# A nanobody against a Mucilaginibacter FAS1 domain

We began with a 114-residue nanobody set against a FAS1 domain-containing protein from Mucilaginibacter. Every structure and every change in binding was predicted, not measured.

Target: MKKLLFMLFIVTASGGLCAQKSFAQAPVLLSGINDESDYYKFAALVRSAGIEADLKTAGTYTSLAPHNVLFRNMAPEKLDSLQNDKAKLAMVLKAHIIKGKFTKADIIKKLSLGKGKATLTNLLGQPLKLSLGADKALVVTDIKGNKANFLKFDITDPQGVIHGIDNVLMIGK

Starting nanobody: QVQLVETGGGLVQPGGSLRLSCTASGFTSSSTGSTWYRQAPGKQRELVAVIGNGGARTNYTDSVRGRFTISRDNTKNMVYLQMNSLKPEDTAVYYCNVQNGDSWGQGTQVTVSS

Folding the sequences together gives this model.
């Protein structure tokens, strides 16, 4: 009898401390991506980059997440520079995020209305040009002319939707 | 125009090996990275392995790490994928592409079946 009550009190106290730690009260950004996802490195960077206020202001948003393997393939000097410059990291991440929820179906509809072309605007105010490439595969082109193919669509996220891409988008400067 | 030709696919039993080759012409040089992809029937194309323009930096998806090796010969504009310890789930059409490439070759079929 007393051991069961002691176990319940321990669990309650631990639960209370965890609840107070979550008083950041903001939802976990990109919680649709867990640590087993092929896109978890992007989500981890977004969570640590200090851009929560920008994302909260956007309300709902669409994230174009580069595949994990693209981050490990960076030159070590570039990776160190990005990790040591939190403002630059924040800009790079916002280049991949679009205000509003754009599912695959929404994107296809926009392309149909635009005769195979559409433009969305990232959180830096820069154009992301959508088009159909070979085999009618969807392609996004950034302001520097770099192209990324979509690898995965419609990863569910409480704040919108996430799509996987095969390149890292550039910030234009 | 970049033209991509994949070769080296075939039918192999589980545990077997294949070596895929990718020839890129049109503009491809040692100044751009390359990627192998695969697409199984009814599935979206997935990334398999990446290699940097110099050939030293490589990375792989977890499902192929330790079994597949990507390499390149920049003097011949060739990229390779050595596939060892093949499993039935590796059955797919394999494609190569270059960084920023938005056109595709016909791919090469790999079938792993007992």
């Amino acid at each position: 009898m007393k051991k069961l009550l002691f176990m319940l009190f321990i669990v309650t106290a631990s639960g209370g401390l965890c609840a107070q730690k979550s008083f950041a009260q903001a939802p976990v950004l990109l919680s649709g991506i867990n640590d087993e996802s092929d896109y978890y490195k992007f989500a981890a960077l977004v969570r640590s980059a200090g851009i929560e206020a920008d994302l909260k202001t956007a309300g709902t948003y669409t994230s174009l997440a580069p595949h994990n393997v693209l981050f490990r393939n960076m030159a070590p000097e570039k990776l160190d520079s990005l990790q040591n410059d939190k403002a630059k990291l924040a800009m790079v991440l916002k280049a991949h995020i679009i205000k509003g929820k754009f599912t695959k179906a929404d994107i296809i509809k926009k392309l149909s209305l635009g005769k195979g072309k559409a433009t969305l605007t990232n959180l830096l105010g820069q154009p992301l040009k959508l088009s159909l490439g070979a085999d009618k595969a969807l392609v996004v082109t950034d302001i520097k002319g770099n192209k990324a193919n979509f690898l995965k669509f419609d990863i569910t996220d409480p704040q919108g939707v996430i799509h996987g891409i095969d390149n890292v988008l550039m910030i234009g400067k | 125009q970049v033209q991509l030709v994949e070769t080296g696919g075939g039918l192999v039993q589980p545990g077997g090996s294949l070596r895929l080759s990718c020839t890129a012409s049109g503009f491809t040089s040692s100044s751009t990275g390359s990627t192998w992809y695969r697409q199984a029937p009814g599935k979206q194309r997935e990334l398999v392995a990446v290699i940097g323009n110099g050939g030293a930096r490589t990375n792989y998806t977890d499902s192929v790490r330790g079994r597949f090796t990507i390499s390149r010969d920049n003097t011949k504009n060739m990229v390779y994928l050595q596939m060892n310890s093949l499993k039935p789930e590796d059955t797919a059409v394999y494609y190569c592409n270059v960084q920023n490439g938005d056109s595709w070759g016909q791919g090469t079929q790999v079938t792993v079946s007992s």

Numbering runs sequentially along each chain, not by an antibody scheme.

The nanobody sat with its framework against the target: Tyr37 lay on the target's Leu151 and Asp166, and Leu47 covered those along with His67 and Val69. In CDR2, Val50 and Asn59 met a helical stretch of the target bearing Val69, Arg72 and Asn73. CDR3 hydrogen-bonded to the target's Asn146, Asn149 and Asn167, and its Asp102 formed a salt bridge with Lys147.

Each variant was made from the best design so far, which we will call the parent.

## CDR2 and the target's helix

With the starting design as the baseline, T58H raised predicted affinity. Thr58 had only grazed the target's Asn73, whereas His58 hydrogen-bonded to it through its backbone. The binder's Asn59 left Val69 and bonded to Arg72, as did the backbone of its Tyr60. This suggested a resettled loop more than a job for the histidine ring. The variant became the parent.

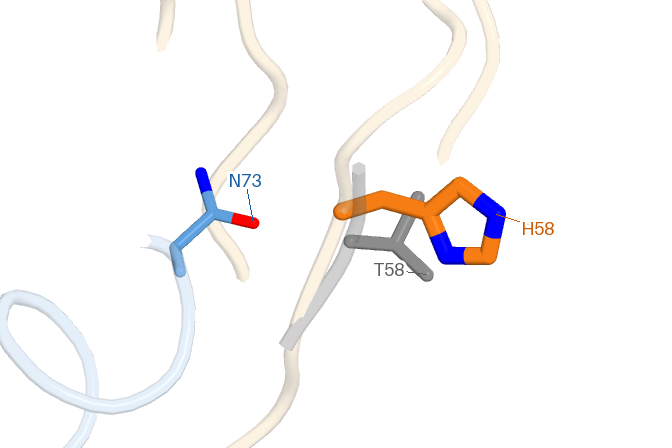
T58H beside the target's Asn73, with the old side chain gray, the new one orange and target residues blue. Only one of the repeated predictions is pictured each time, with dashes for its possible hydrogen bonds; the discussion ignores those that don't recur across predictions.

Under V50L, predicted affinity fell sharply. Val50 had nestled against the target's Val69 and Asn73, and with leucine no reliable binding arrangement emerged. Both are hydrophobic, so the longer side chain probably lacked room. We kept valine.

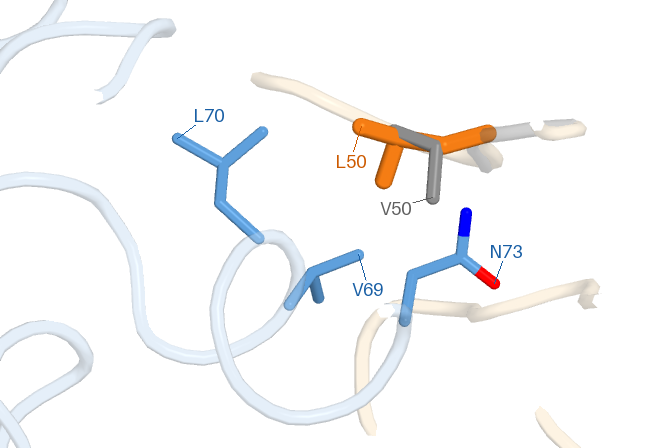
V50L laid onto the earlier design's pose, near the target's Val69, Leu70 and Asn73.

Once G52S was in place, the binder was predicted to bind more tightly. Serine, like glycine, merely brushed the target's Asn73, and the binder's Asn100 lost its hydrogen bond to Asn146, so the contacts did not explain the gain. Serine may have steadied the loop. It was carried forward.

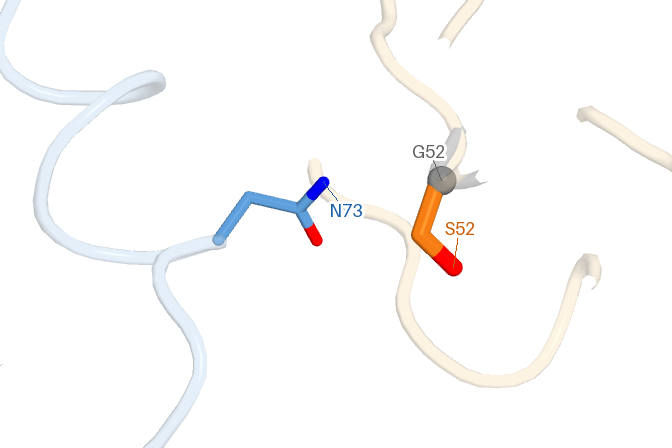
G52S beside the target's Asn73.

Next came the reversion H58T, which roughly matched the parent in predicted binding. Threonine kept the backbone hydrogen bond to the target's Asn73, and the binder's Asn59 regained its packing on Val69. With Ser52 present, the histidine ring appeared dispensable, though the parent retained it.

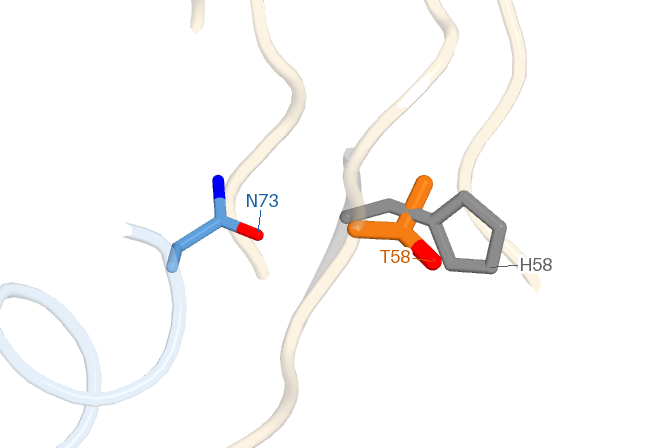
H58T beside the target's Asn73.

## CDR1, CDR2 and the target's asparagines

Against that parent, G33R+N53D raised predicted affinity. Gly33 in CDR1 had made no lasting contact, but arginine, a long hydrogen-bond donor, reached the target's Asn167. Position 53 stayed clear of the target either way. Asn73 gained bonds from the binder's Asn59 and Arg57 backbone, replacing those from His58 to Asn73 and Asn59 to Arg72. Arg33 offered the more visible explanation, but neither edit was tested alone. Both entered the parent.

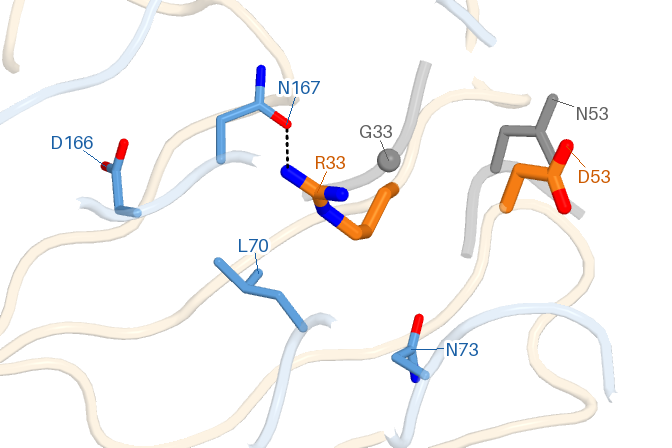
G33R+N53D with the target's Leu70, Asn73, Asp166 and Asn167.

Under I51T+R57D, computed affinity dropped steeply. Arg57 had lain along the target's Asn73, Met74 and Ala75, hydrogen-bonding to the backbone of the first two. The short, acidic aspartate could not donate such bonds and rested on Arg72 instead. Thr51 lost isoleucine's faint touch on Asn73. Either edit could have contributed, and neither was kept.

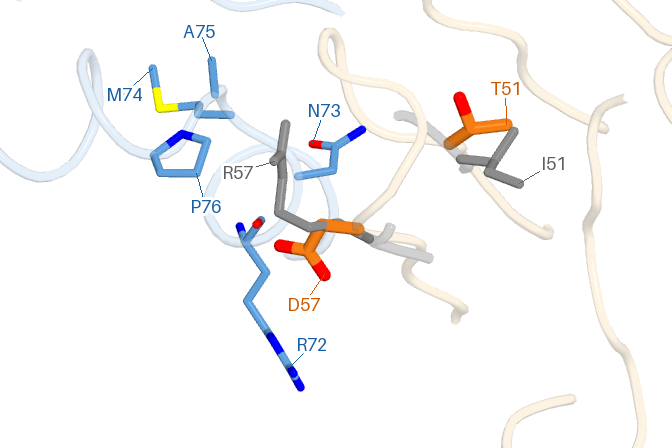
I51T+R57D with the target's Arg72, Asn73, Met74, Ala75 and Pro76.

With N59G in place, the binder was expected to bind more loosely. Asn59 had fitted against the target's Val69, Arg72 and Asn73, hydrogen-bonding to the last. Glycine, having no side chain, only skimmed Val69 and Asn73, which likely accounted for the loss. Asparagine stayed.

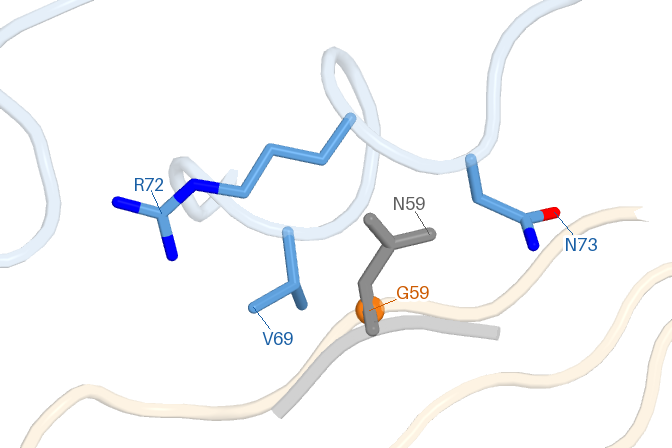
N59G with the target's Val69, Arg72 and Asn73.

Then came I51F+R57V, which fell far short of the parent in predicted binding. No dependable model of the complex emerged. Valine could not have supplied Arg57's side-chain bonds to the target's backbone, and phenylalanine added bulk, but this pair could not tell us which mattered. It was set aside.

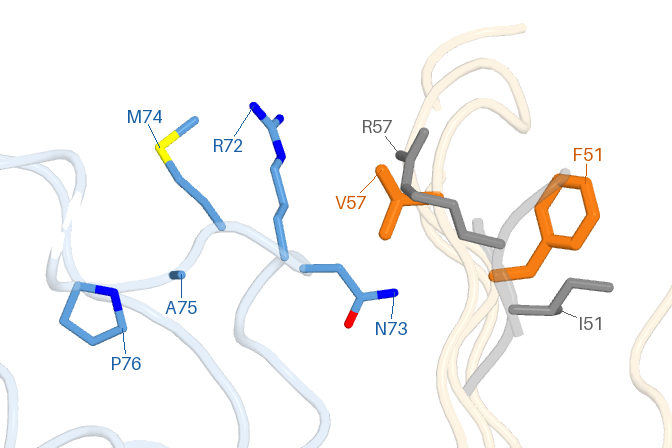
I51F+R57V with the target's Arg72, Asn73, Met74, Ala75 and Pro76.

Relative to the same parent, I51F alone greatly lowered predicted affinity, so the previous loss need not have come from valine. Ile51 had scarcely met the target's Asn73, and Phe51 made no stable contact. Bonds around Asn73 were reshuffled, and the framework's Gln44 and Leu47 came off the target's Phe153 and Leu151, respectively. Isoleucine probably supported the loop from within, and it remained.

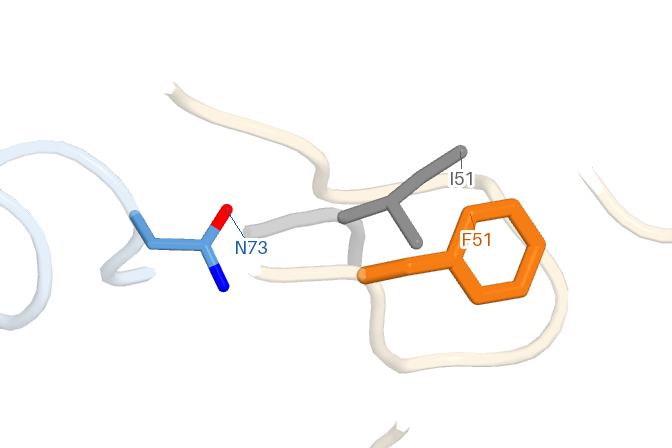
I51F near the target's Asn73.

Under N59Y, modelled affinity moved far downward. Tyrosine still covered the target's Val69, Arg72 and Asn73 but lacked the hydrogen bond to Asn73. The binder's Arg57 also lost its backbone bond to Asn73 and its packing on Asn73 and Met74. The ring may have crowded its neighbour away, and the edit was dropped.

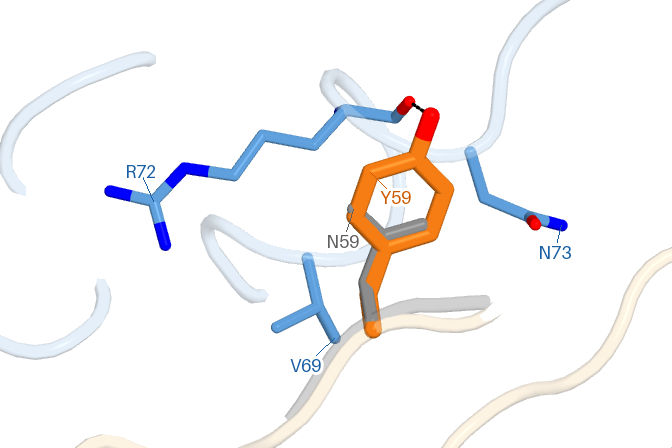
N59Y with the target's Val69, Arg72 and Asn73.

Once R57N was introduced, the binder was predicted to hold the target more loosely. Asparagine touched the target's Asn73 but made none of arginine's hydrogen bonds and no longer reached Met74 or Ala75. The binder's Asn59 lost Asn73 too. Polarity without length seemed insufficient, so Arg57 stayed.

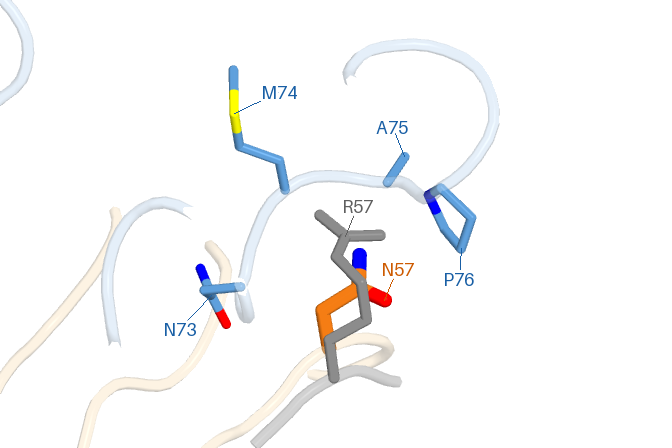
R57N with the target's Asn73, Met74, Ala75 and Pro76.

## CDR2 and CDR3 across helix and strands

The binder carrying N59L+N100S greatly underperformed the parent in predicted binding and gave no trustworthy pose. Leucine could not reproduce Asn59's hydrogen bond to the target's Asn73. Serine was perhaps too short to bridge the target's Lys147 backbone and Asn167 as Asn100 had. Their effects could not be separated, and both were discarded.

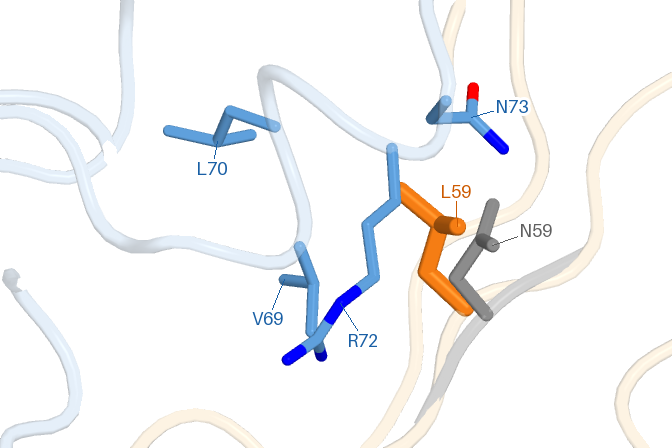
N59L laid onto the earlier design's pose, with the target's Val69, Leu70, Arg72 and Asn73.

With the parent as the baseline, S52R+D102N lowered predicted affinity by a wide margin. By now Ser52 had a backbone hydrogen bond to the target's Asn73. Arg52 also bonded to that residue and leaned on it, but the binder's Asn59 lost its own bond there. Neutral Asn102 still touched the target's Lys147, without aspartate's salt bridge or packing on Val139. A new salt bridge from the binder's Asp62 to Arg72 evidently did not compensate. The parent stood.

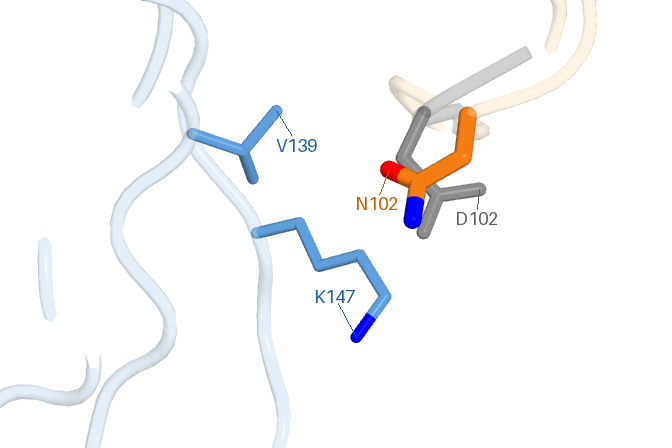
D102N with the target's Val139 and Lys147.

Under S52M+R57G, expected affinity went down sharply. Met52 rested on the target's Asn73 without serine's backbone bond, and Gly57 gave up all of arginine's hold on Asn73, Met74 and Ala75. The Asp62 salt bridge appeared again, in another weaker design. Losing arginine probably mattered, though methionine may have shared the blame. Neither was retained.

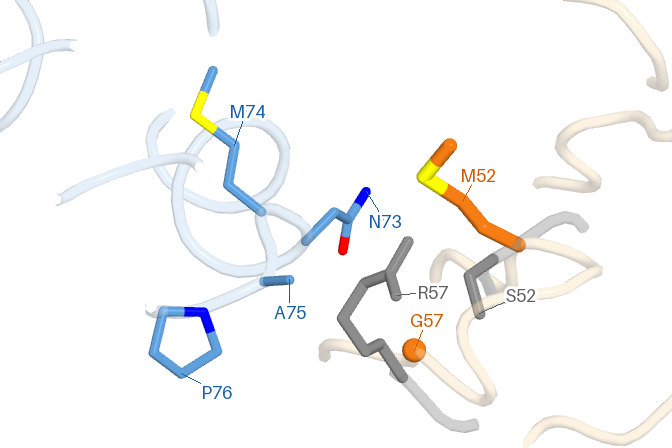
S52M+R57G with the target's Asn73, Met74, Ala75 and Pro76.

With S52K in place, the binder was predicted to bind less tightly. Lysine hardly touched the target's Asn73, and serine's backbone bond was gone. The binder's Asn59 switched its bonding to Arg72, while Arg57 lost its backbone bond to Asn73. Long side chains at position 52 seemed to disturb this network, so serine stayed.

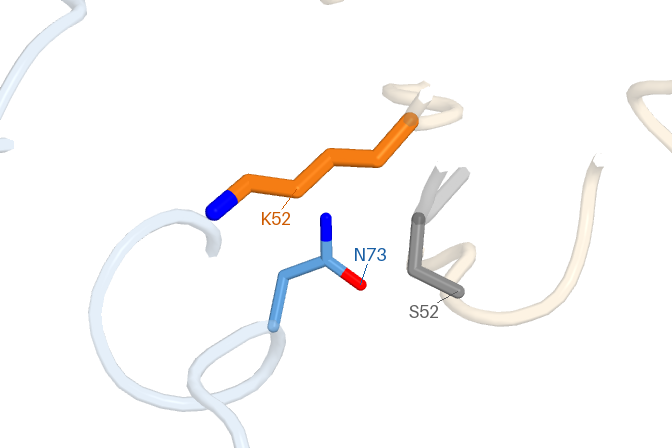
S52K beside the target's Asn73.

Next was N59Q+D102E, which underperformed the parent in predicted binding. Each edit kept the chemistry but added a methylene. Gln59 covered the same target residues, yet bonded to Arg72 instead of Asn73. Glu102 touched the target's Lys147 but lost the salt bridge and Val139. Length may have mattered at either position, and the pair was not kept.

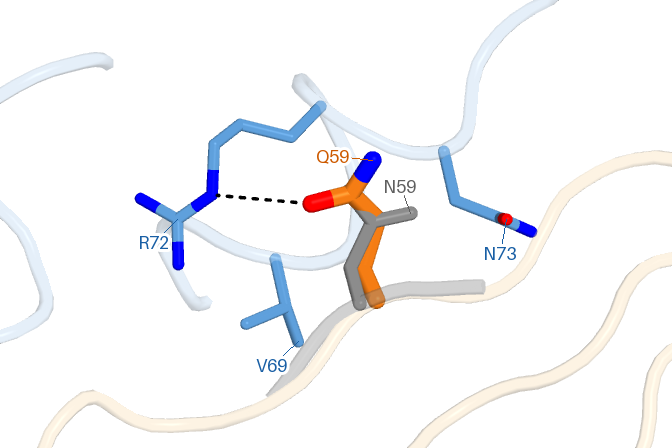
N59Q+D102E, showing the target's Val69, Arg72 and Asn73.

## The interface as a whole

The best design overall carried G33R+G52S+N53D+T58H. It was predicted to bind far better than the start, with a confidently modelled interface.

Its sequence: QVQLVETGGGLVQPGGSLRLSCTASGFTSSSTRSTWYRQAPGKQRELVAVISDGGARHNYTDSVRGRFTISRDNTKNMVYLQMNSLKPEDTAVYYCNVQNGDSWGQGTQVTVSS

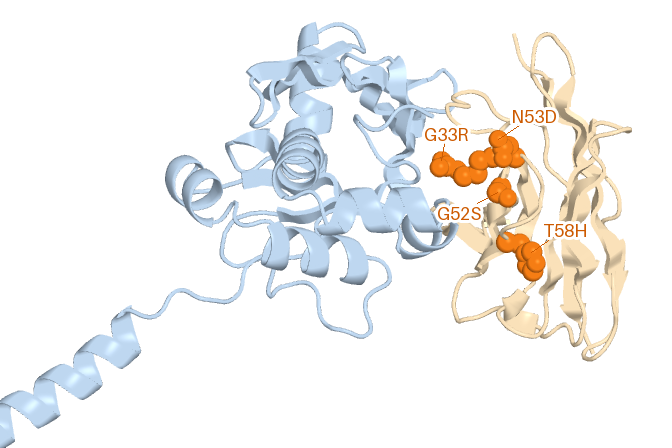
The whole final complex, target pale blue and binder pale orange, with side chains that differ from the start as orange spheres.

What did this target want? The predictions favored a close hydrogen-bond network around its Asn73. That meant a small serine at binder position 52, a compact amide at 59, and a long arginine at 57 reaching the target's backbone. Val50 and Ile51 were best left alone, while position 58 accepted histidine or threonine once Ser52 was present.

Elsewhere, the favored design offered Arg33 and Asn100 to the target's Asn167, and the short, acidic Asp102 to its Lys147, although none was tested singly. The framework was never varied, but Tyr37 and Leu47 covered the target's Leu151, Gln44 met Phe153, and Arg45 and Trp104 engaged Asp135.

The predictions argued against extra bulk at binder positions 50 and 51, long side chains at 52, shortening Arg57, and either removing or enlarging the side chain of Asn59.